The target is a Uma2 family endonuclease (restriction endonuclease fold) from Streptoalloteichus.

Target sequence: MSAATELQHPIGPHTVEEWRNAEHPSDGGRLELIWGYFHVSPPPGGPHQYATGALYRALWDAVRAAGRKDLHPVLAVGVEITTALRTALIPDVAVLNRPPTEVSYPAEALELVVEVWSPGNTSRERETKVAAYAAAGVPYLWTVEQRVRGRMEYRAYELVGGVHKERVCGAGDDVLVDVPGPVALTLVCADLDPER

Starting nanobody, numbered sequentially along the chain: QVQLQESGGGLVQAGGSLRLSCAASGSISSFRVMGWYRQAPGKLRELVAAITKDGQPFYADSVKGRFTISRDNAKNTVYLQMNSLKAEDTAVYYCNADPSQGTRGEEYWGQGTQVTVSS

Here is the predicted structure of the unmutated complex.
């Protein structure tokens, strides 16, 4: 019962279609496809899940306060970035511009993605995913880096000229008014820290 | 329906250079991403470089700093400039593209061009 099934010896890298049809982990882990290769991550830990939940709730509240019934914050849905890059990801939070009735979505469905980095994510992995979201044309990207002792560092980016440009950064007691995103939202950075 | 044709492959000495071209039968502005994969004998096909319609390039670690991808929309062509070639760069190189707004999973491949690097 492997999370990633052994494929027949293909001539090329795995496709997004193969990723969609693969057996995905049932233990809370995640199967992603990056440049044609499967990557399995373990179930996220408590600090990761705490920050993810806080961001989801903030987005959920902001979407409702804005009256935007066309926007749908969701957790851990599959995103098919592009077929040519052989890339399909599972961001921690996404804001969709269509009803959340599927298992995975094309990149055009995404208004915002949120990645909460774990200490085990290498700089190369982070850069690769950020570049993939930019290539897919995702308008907004938020990242959270887990620091030693559970302090979370938040960053928000806006897509400009095919590149996600950092607009704000905050941590600790910072209160960030009107962060980049599809709706007006003030982020209280302390809410991301499980040991506040 | 869109056809991709690679050219520019051949035999070259280690340390040398080659320039690959991928000409499309239609406008490349309709493609979200175009790029190059390569396959050495007995190995899986791997991504080498890609470029978005906005001109943002991506490179595999093994070629970063040595290869440069570029596009010419007027000629509907994507180029791969390969410098400082090594024996491990020997492979068949394939052009690949997907459309900006197409059917999910839609992509196009060229027929491939052989690059052989001799020591």
């Amino acid at each position: 019962m492997s999370a990633a099934t052994e494929l027949q010896h293909p001539i090329g890298p795995h496709t997004v279609e193969e990723w969609r049809n693969a057996e995905h982990p049932s233990d809370g882990g995640r199967l992603e496809l990056i440049w044609g290769y499967f990557h399995v991550s373990p179930p996220p830990g408590g600090p990761h899940q705490y920050a993810t939940g806080a961001l989801y709730r903030a987005l959920w509240d902001a979407v409702r306060a804005a009256g935007r019934k066309d926007l749908h914050p969701v957790l851990a849905v599959g995103v098919e970035i592009t077929t040519a890059l052989r890339t399909a990801l599972i961001p921690d939070v996404a804001v969709l511009n269509r009803p959340p009735t599927e298992v995975s979505y094309p990149a055009e469905a995404l208004e915002l993605v949120v990645e909460v980095w774990s200490p085990g994510n290498t700089s190369r992995e982070r850069e690769t995913k950020v570049a993939a979201y930019a290539a897919a044309g995702v308008p907004y990207l938020w990242t959270v880096e887990q620091r030693v002792r559970g302090r979370m560092e938040y960053r928000a980016y806006e897509l400009v000229g095919g590149v996600h440009k950092e607009r704000v950064c905050g941590a600790g007691d910072d209160v960030l008014v009107d962060v980049p995103g599809p709706v007006a939202l003030t982020l209280v950075c302390a809410d991301l820290d499980p040991e506040r | 329906q869109v056809q991709l044709q690679e050219s520019g492959g051949g035999l070259v000495q280690a340390g040398g250079s080659l320039r690959l071209s991928c000409a499309a039968s239609g406008s490349i502005s309709s493609f979200r991403v175009m790029g190059w994969y390569r396959q050495a004998p007995g190995k899986l096909r791997e991504l080498v470089a890609a470029i978005t319609k906005d001109g943002q390039p991506f490179y595999a670690d093994s070629v970063k700093g040595r290869f440069t991808i570029s596009r010419d929309n007027a000629k509907n062509t994507v180029y791969l400039q390969m410098n400082s070639l090594k024996a491990e760069d020997t492979a068949v190189y394939y052009c690949n593209a997907d459309p900006s707004q197409g059917t999910r999973g839609e992509e196009y491949w060229g027929q491939g061009t052989q690059v052989t690097v001799s020591s």

All structures here, and all gains, losses and neutral effects, are computed rather than measured.

## Trial 1: V33I

V33I lowers predicted affinity relative to the starting design, which remains the template. The binder's V33, in CDR1, rests against target T82, A84 and L85. With isoleucine, the complex cannot be modelled reliably. The substitution adds just one carbon, so the space may already be filled by valine.

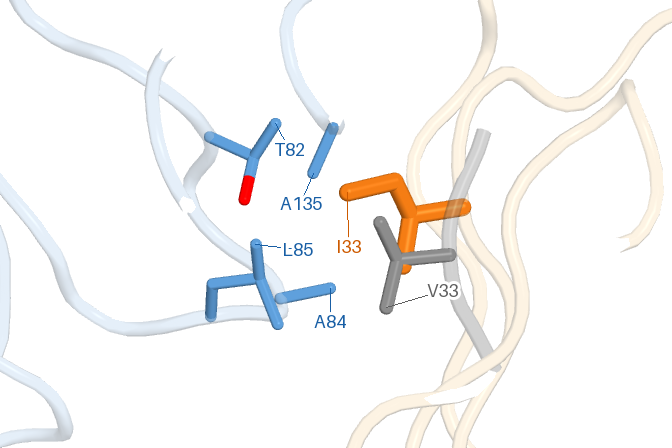
V33I beside target T82, A84, L85 and A135, with the old side chain gray, the new one orange and target residues blue. In every panel, a dashed line is a polar contact in that particular model; the text counts only contacts that most of the models share.

## Trial 2: N96D

Put simply, N96D is predicted to make the binder hold the target less tightly, and it is dropped. The binder's N96, at the base of CDR3, touches target A84, whereas the aspartate variant has no dependable binding geometry. Aspartate keeps the shape of asparagine but adds a charge, which may be costly beside a nonpolar methyl group.

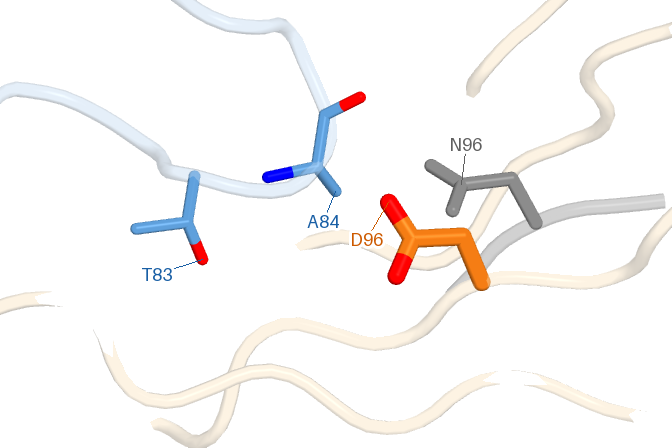
N96D with target T83 and A84.

## Trial 3: Q56I/T103P

For Q56I/T103P, predicted binding improves, and the variant becomes the template. In the binder's CDR2, Q56 only grazes target G162 and V163, while isoleucine settles against both, a reasonable match of nonpolar surfaces. CDR3 position 103 makes no lasting target contact as either residue, although proline could stiffen the loop. Because the substitutions arrive together, neither can take the credit alone.

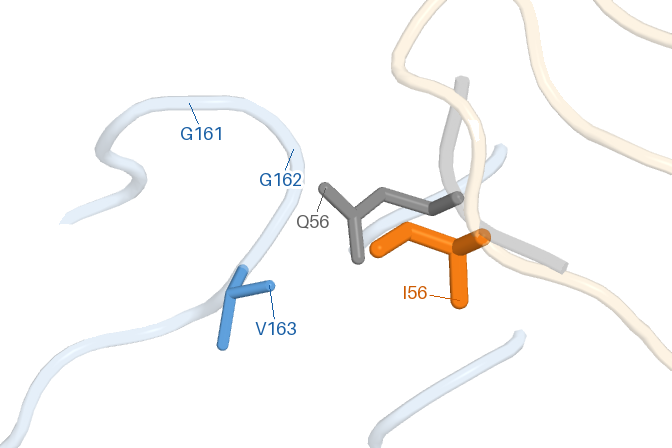
Q56I near target G161, G162 and V163.

## Trial 4: N96A/D98F

With N96A/D98F, computed binding worsens sharply, so the template stands. In the binder's CDR3, N96 lightly touches target A84, and D98 lies against target T83 and A84, hydrogen bonding to the backbone of both. The variant cannot be placed with confidence. Phenylalanine is bulky and cannot form those bonds, a plausible cause, although alanine at 96 may contribute.

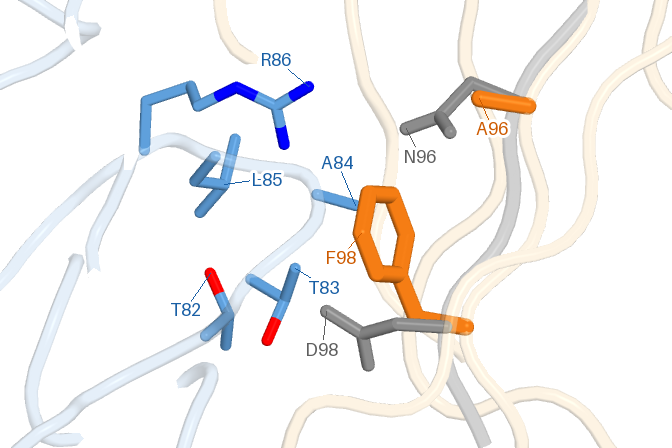
N96A/D98F laid onto the template's pose, with target T82 through R86.

## Trial 5: E106A

As for E106A, the binder is expected to bind about as well as before, and the template keeps E106. This CDR3 position only brushes target T83, whether glutamate or alanine, so its charge appears dispensable. Elsewhere, the contacts of binder Y37 with target R86 and binder I56 with target V163 lapse without evident cost.

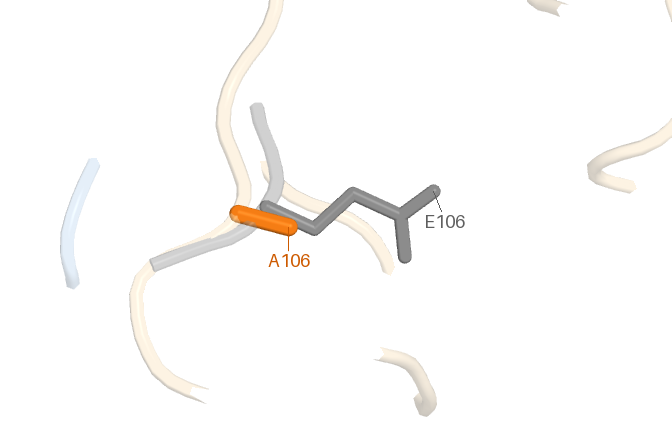
E106A, with no target residue close enough to be drawn.

## Trial 6: I56V

I56V retains the template's predicted affinity and is not adopted. The binder's I56 sits against target G162 and V163, which the shorter valine scarcely reaches. Close packing here therefore seems to matter little, a further reason for caution in attributing the gain in trial 3 to isoleucine.

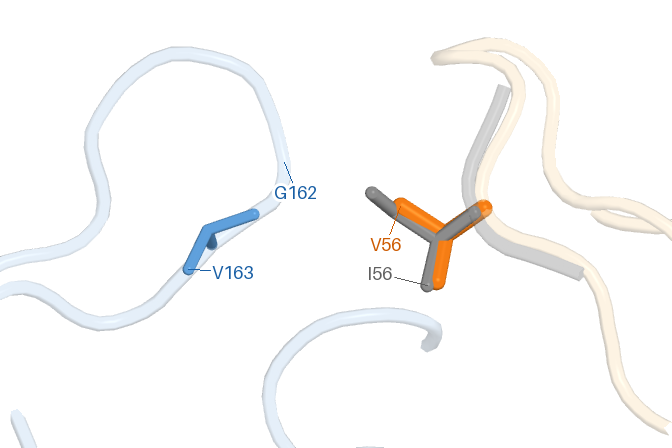
I56V with target G162 and V163.

## Trial 7: F58W

In short, F58W is predicted to make the binder grip far less tightly, and it is discarded. The binder's F58, in CDR2, nestles against target W35, A131 and the helical residue A135. Tryptophan yields no trustworthy model of the complex. It suits this hydrophobic patch chemically, but its double ring is probably too broad.

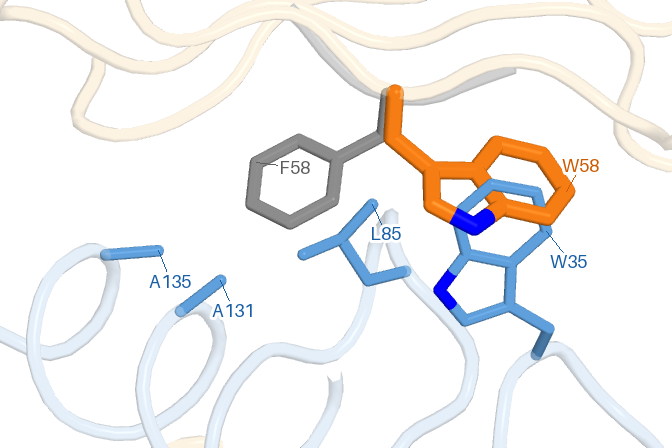
F58W laid onto the template's pose, with target W35, L85, A131 and A135.

## Trial 8: D98E

The result for D98E is that predicted binding improves greatly, making this variant the template. Like aspartate, the binder's E98 hydrogen bonds to the backbone of target T83 and A84, but its packing shifts from T83 and A84 to T82 and T83. Binder F58 also gains contact with target L85. The extra methylene may let the carboxylate engage the target loop while the rest of the binder seats more comfortably.

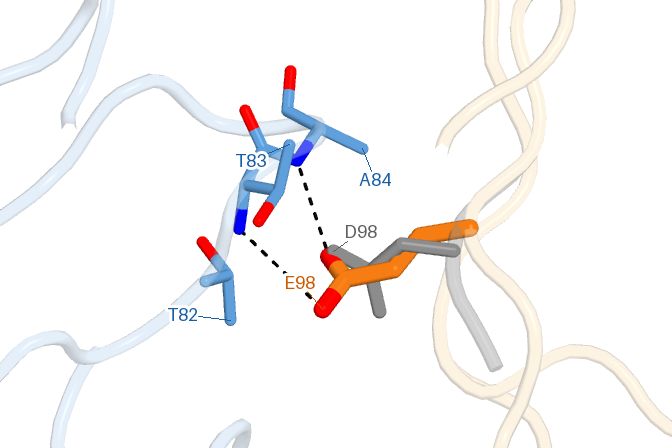
D98E with target T82, T83 and A84.

## Trial 9: D54S/N96D

For D54S/N96D, modelled binding is much worse, and neither substitution is kept. In the binder's CDR2, D54 lies against target G161 and G162, which the smaller serine hardly meets. Binder position 96 goes from grazing target A84 to fuller contact as aspartate. N96D was unfavorable alone, so its charge may again be a burden, but the share due to D54S is unknown.

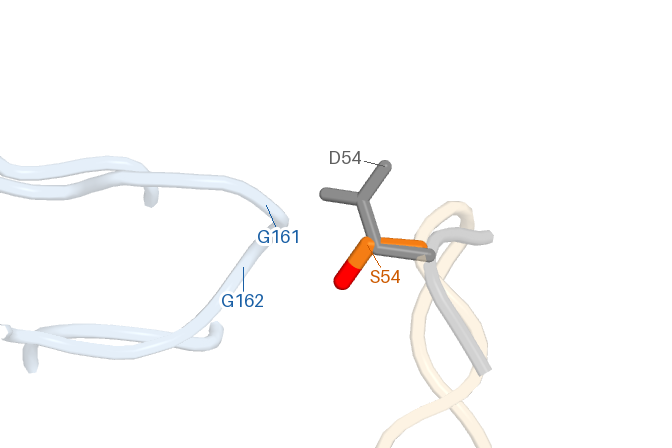
D54S with target G161 and G162.

## Trial 10: I56L/G105E

With I56L/G105E, the binder ends up with far poorer predicted binding, leaving the template unchanged. Leucine at binder position 56 abandons target G162 and V163 for A131. In CDR3, G105 only skims target T83, whereas glutamate forms a salt bridge with target R20 but also approaches the like-charged target E17. Binder L44 gains contact with target I11. Repulsion, lost glycine flexibility or altered CDR2 packing could each outweigh the new contacts.

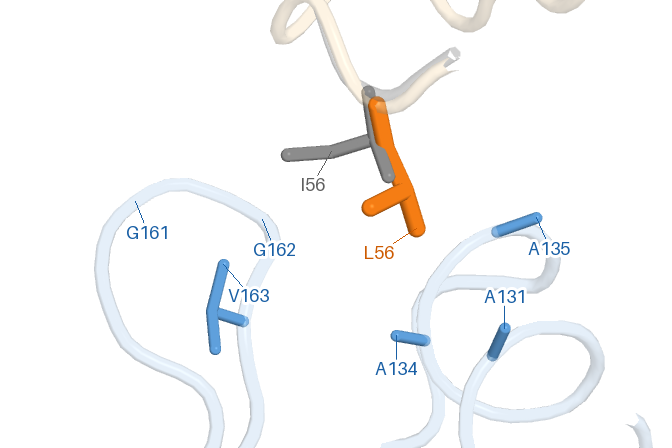
I56L among target A131, A135, G162 and V163.

## Trial 11: F58L/E107K

F58L/E107K greatly diminishes predicted affinity and is set aside. In the template, binder F58 contacts target W35, L85, A131 and A135, while E107, in CDR3, touches target T83 and forms a salt bridge with target R86. No convincing complex emerges for the variant. Lysine would set a positive charge against that arginine, and leucine may fit its patch poorly, but the two effects cannot be separated.

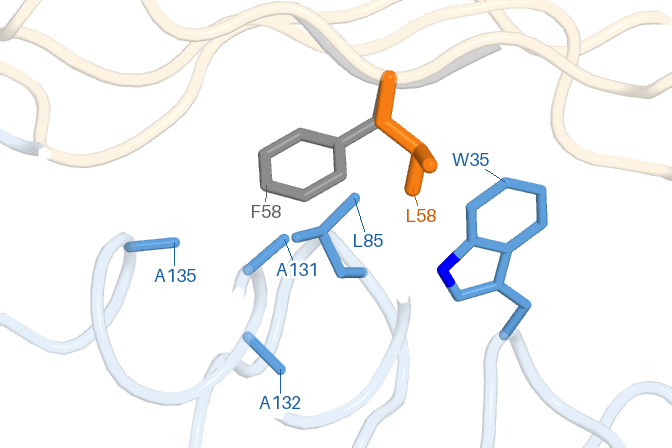
F58L laid onto the template's pose, with target W35, L85, A131 and A135.

## Trial 12: F58Y

Put simply, F58Y is predicted to leave the binder holding on much as before, so the template retains phenylalanine. The binder's tyrosine keeps the contacts with target W35, A131 and A135, loses the one with L85, and adds a hydrogen bond to the A131 backbone. The gain and loss may roughly cancel.

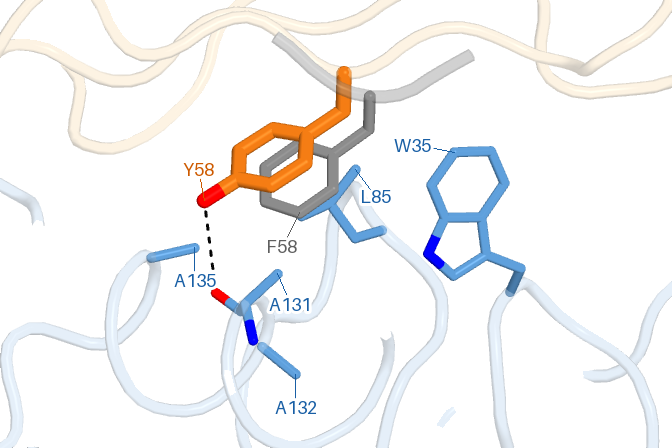
F58Y with target W35, L85, A131 and A135.

## Trial 13: E98S

For E98S, predicted binding deteriorates severely, and E98 stays. The binder's glutamate lies along target T82 and T83 and hydrogen bonds to the backbone of T83 and A84. With serine, the binding geometry becomes uncertain. A short, neutral hydroxyl side chain probably cannot replace the reach and bonding of a carboxylate.

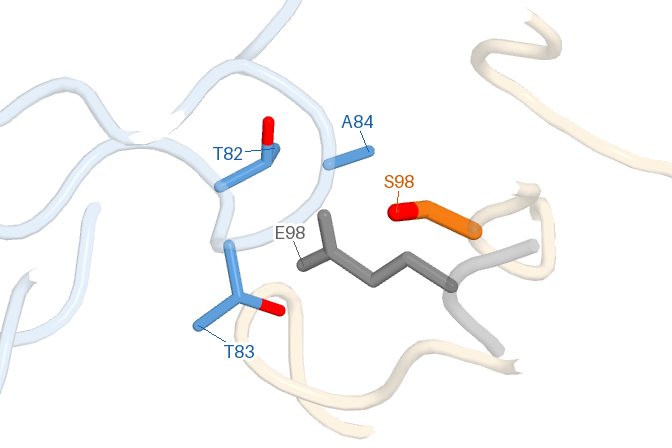
E98S with target T82, T83 and A84.

## Trial 14: E107T

Under E107T, computed binding worsens greatly, and the template is kept. The binder's threonine still touches target T83, but the salt bridge to target R86 disappears. Binder D54 also loses contact with target G161, and binder E98 its packing against target T83. A new backbone hydrogen bond between binder R45 and target R86 does not compensate, nor does the separation of binder R104 from the like-charged target R20. Together with trial 11, this suggests that the salt bridge is important.

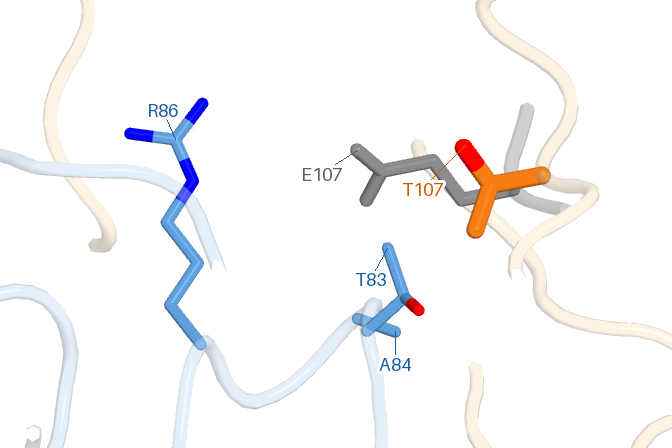
E107T with target T83, A84 and R86.

## Trial 15: F58M

As for F58M, the binder is expected to bind better, and the variant becomes the template. The binder's methionine keeps contact with target W35 and L85 but gives up A131 and A135, while binder framework residue L47 gains contact with target L85. A flexible, unbranched side chain may allow a closer fit around W35 and L85, although the contacts alone do not establish why it outperforms the ring.

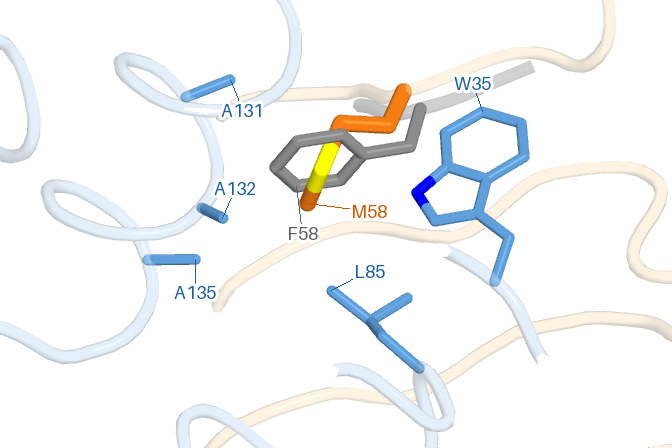
F58M with target W35, L85, A131 and A135.

## The final design

The best design overall carries Q56I/M58/E98/P103, that is, the substitutions Q56I/F58M/D98E/T103P. It is predicted to bind far better than the starting nanobody, with moderate confidence in the modelled interface.

Final sequence: QVQLQESGGGLVQAGGSLRLSCAASGSISSFRVMGWYRQAPGKLRELVAAITKDGIPMYADSVKGRFTISRDNAKNTVYLQMNSLKAEDTAVYYCNAEPSQGPRGEEYWGQGTQVTVSS

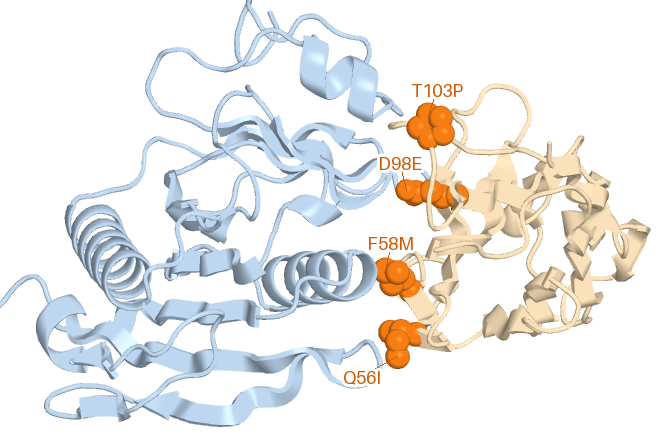
The final complex, with the target pale blue, the binder pale orange and the side chains that differ from the start as orange spheres.

## What the target wants

The predictions favor a binder organized around target T82 through R86. Glutamate at binder position 98 bonds to the backbone of this stretch and clearly surpasses aspartate and serine, while glutamate at 107 pairs with target R86. Beside target A84, the models prefer a compact valine at 33 and a neutral asparagine at 96.

Against target W35 and L85, methionine is the favored residue at binder position 58, with phenylalanine and tyrosine behind it. Isoleucine and valine serve about equally at 56, and position 106 tolerates alanine. The modelled salt bridges from binder R32, D61 and R104 to target E108, R124 and E80, respectively, and the hydrogen bond from binder Y37 to the target A84 backbone, remain untested by substitution.

The predictions argue against isoleucine at binder position 33, tryptophan at 58, aspartate at 96, and removal of the carboxylate at 98 or 107.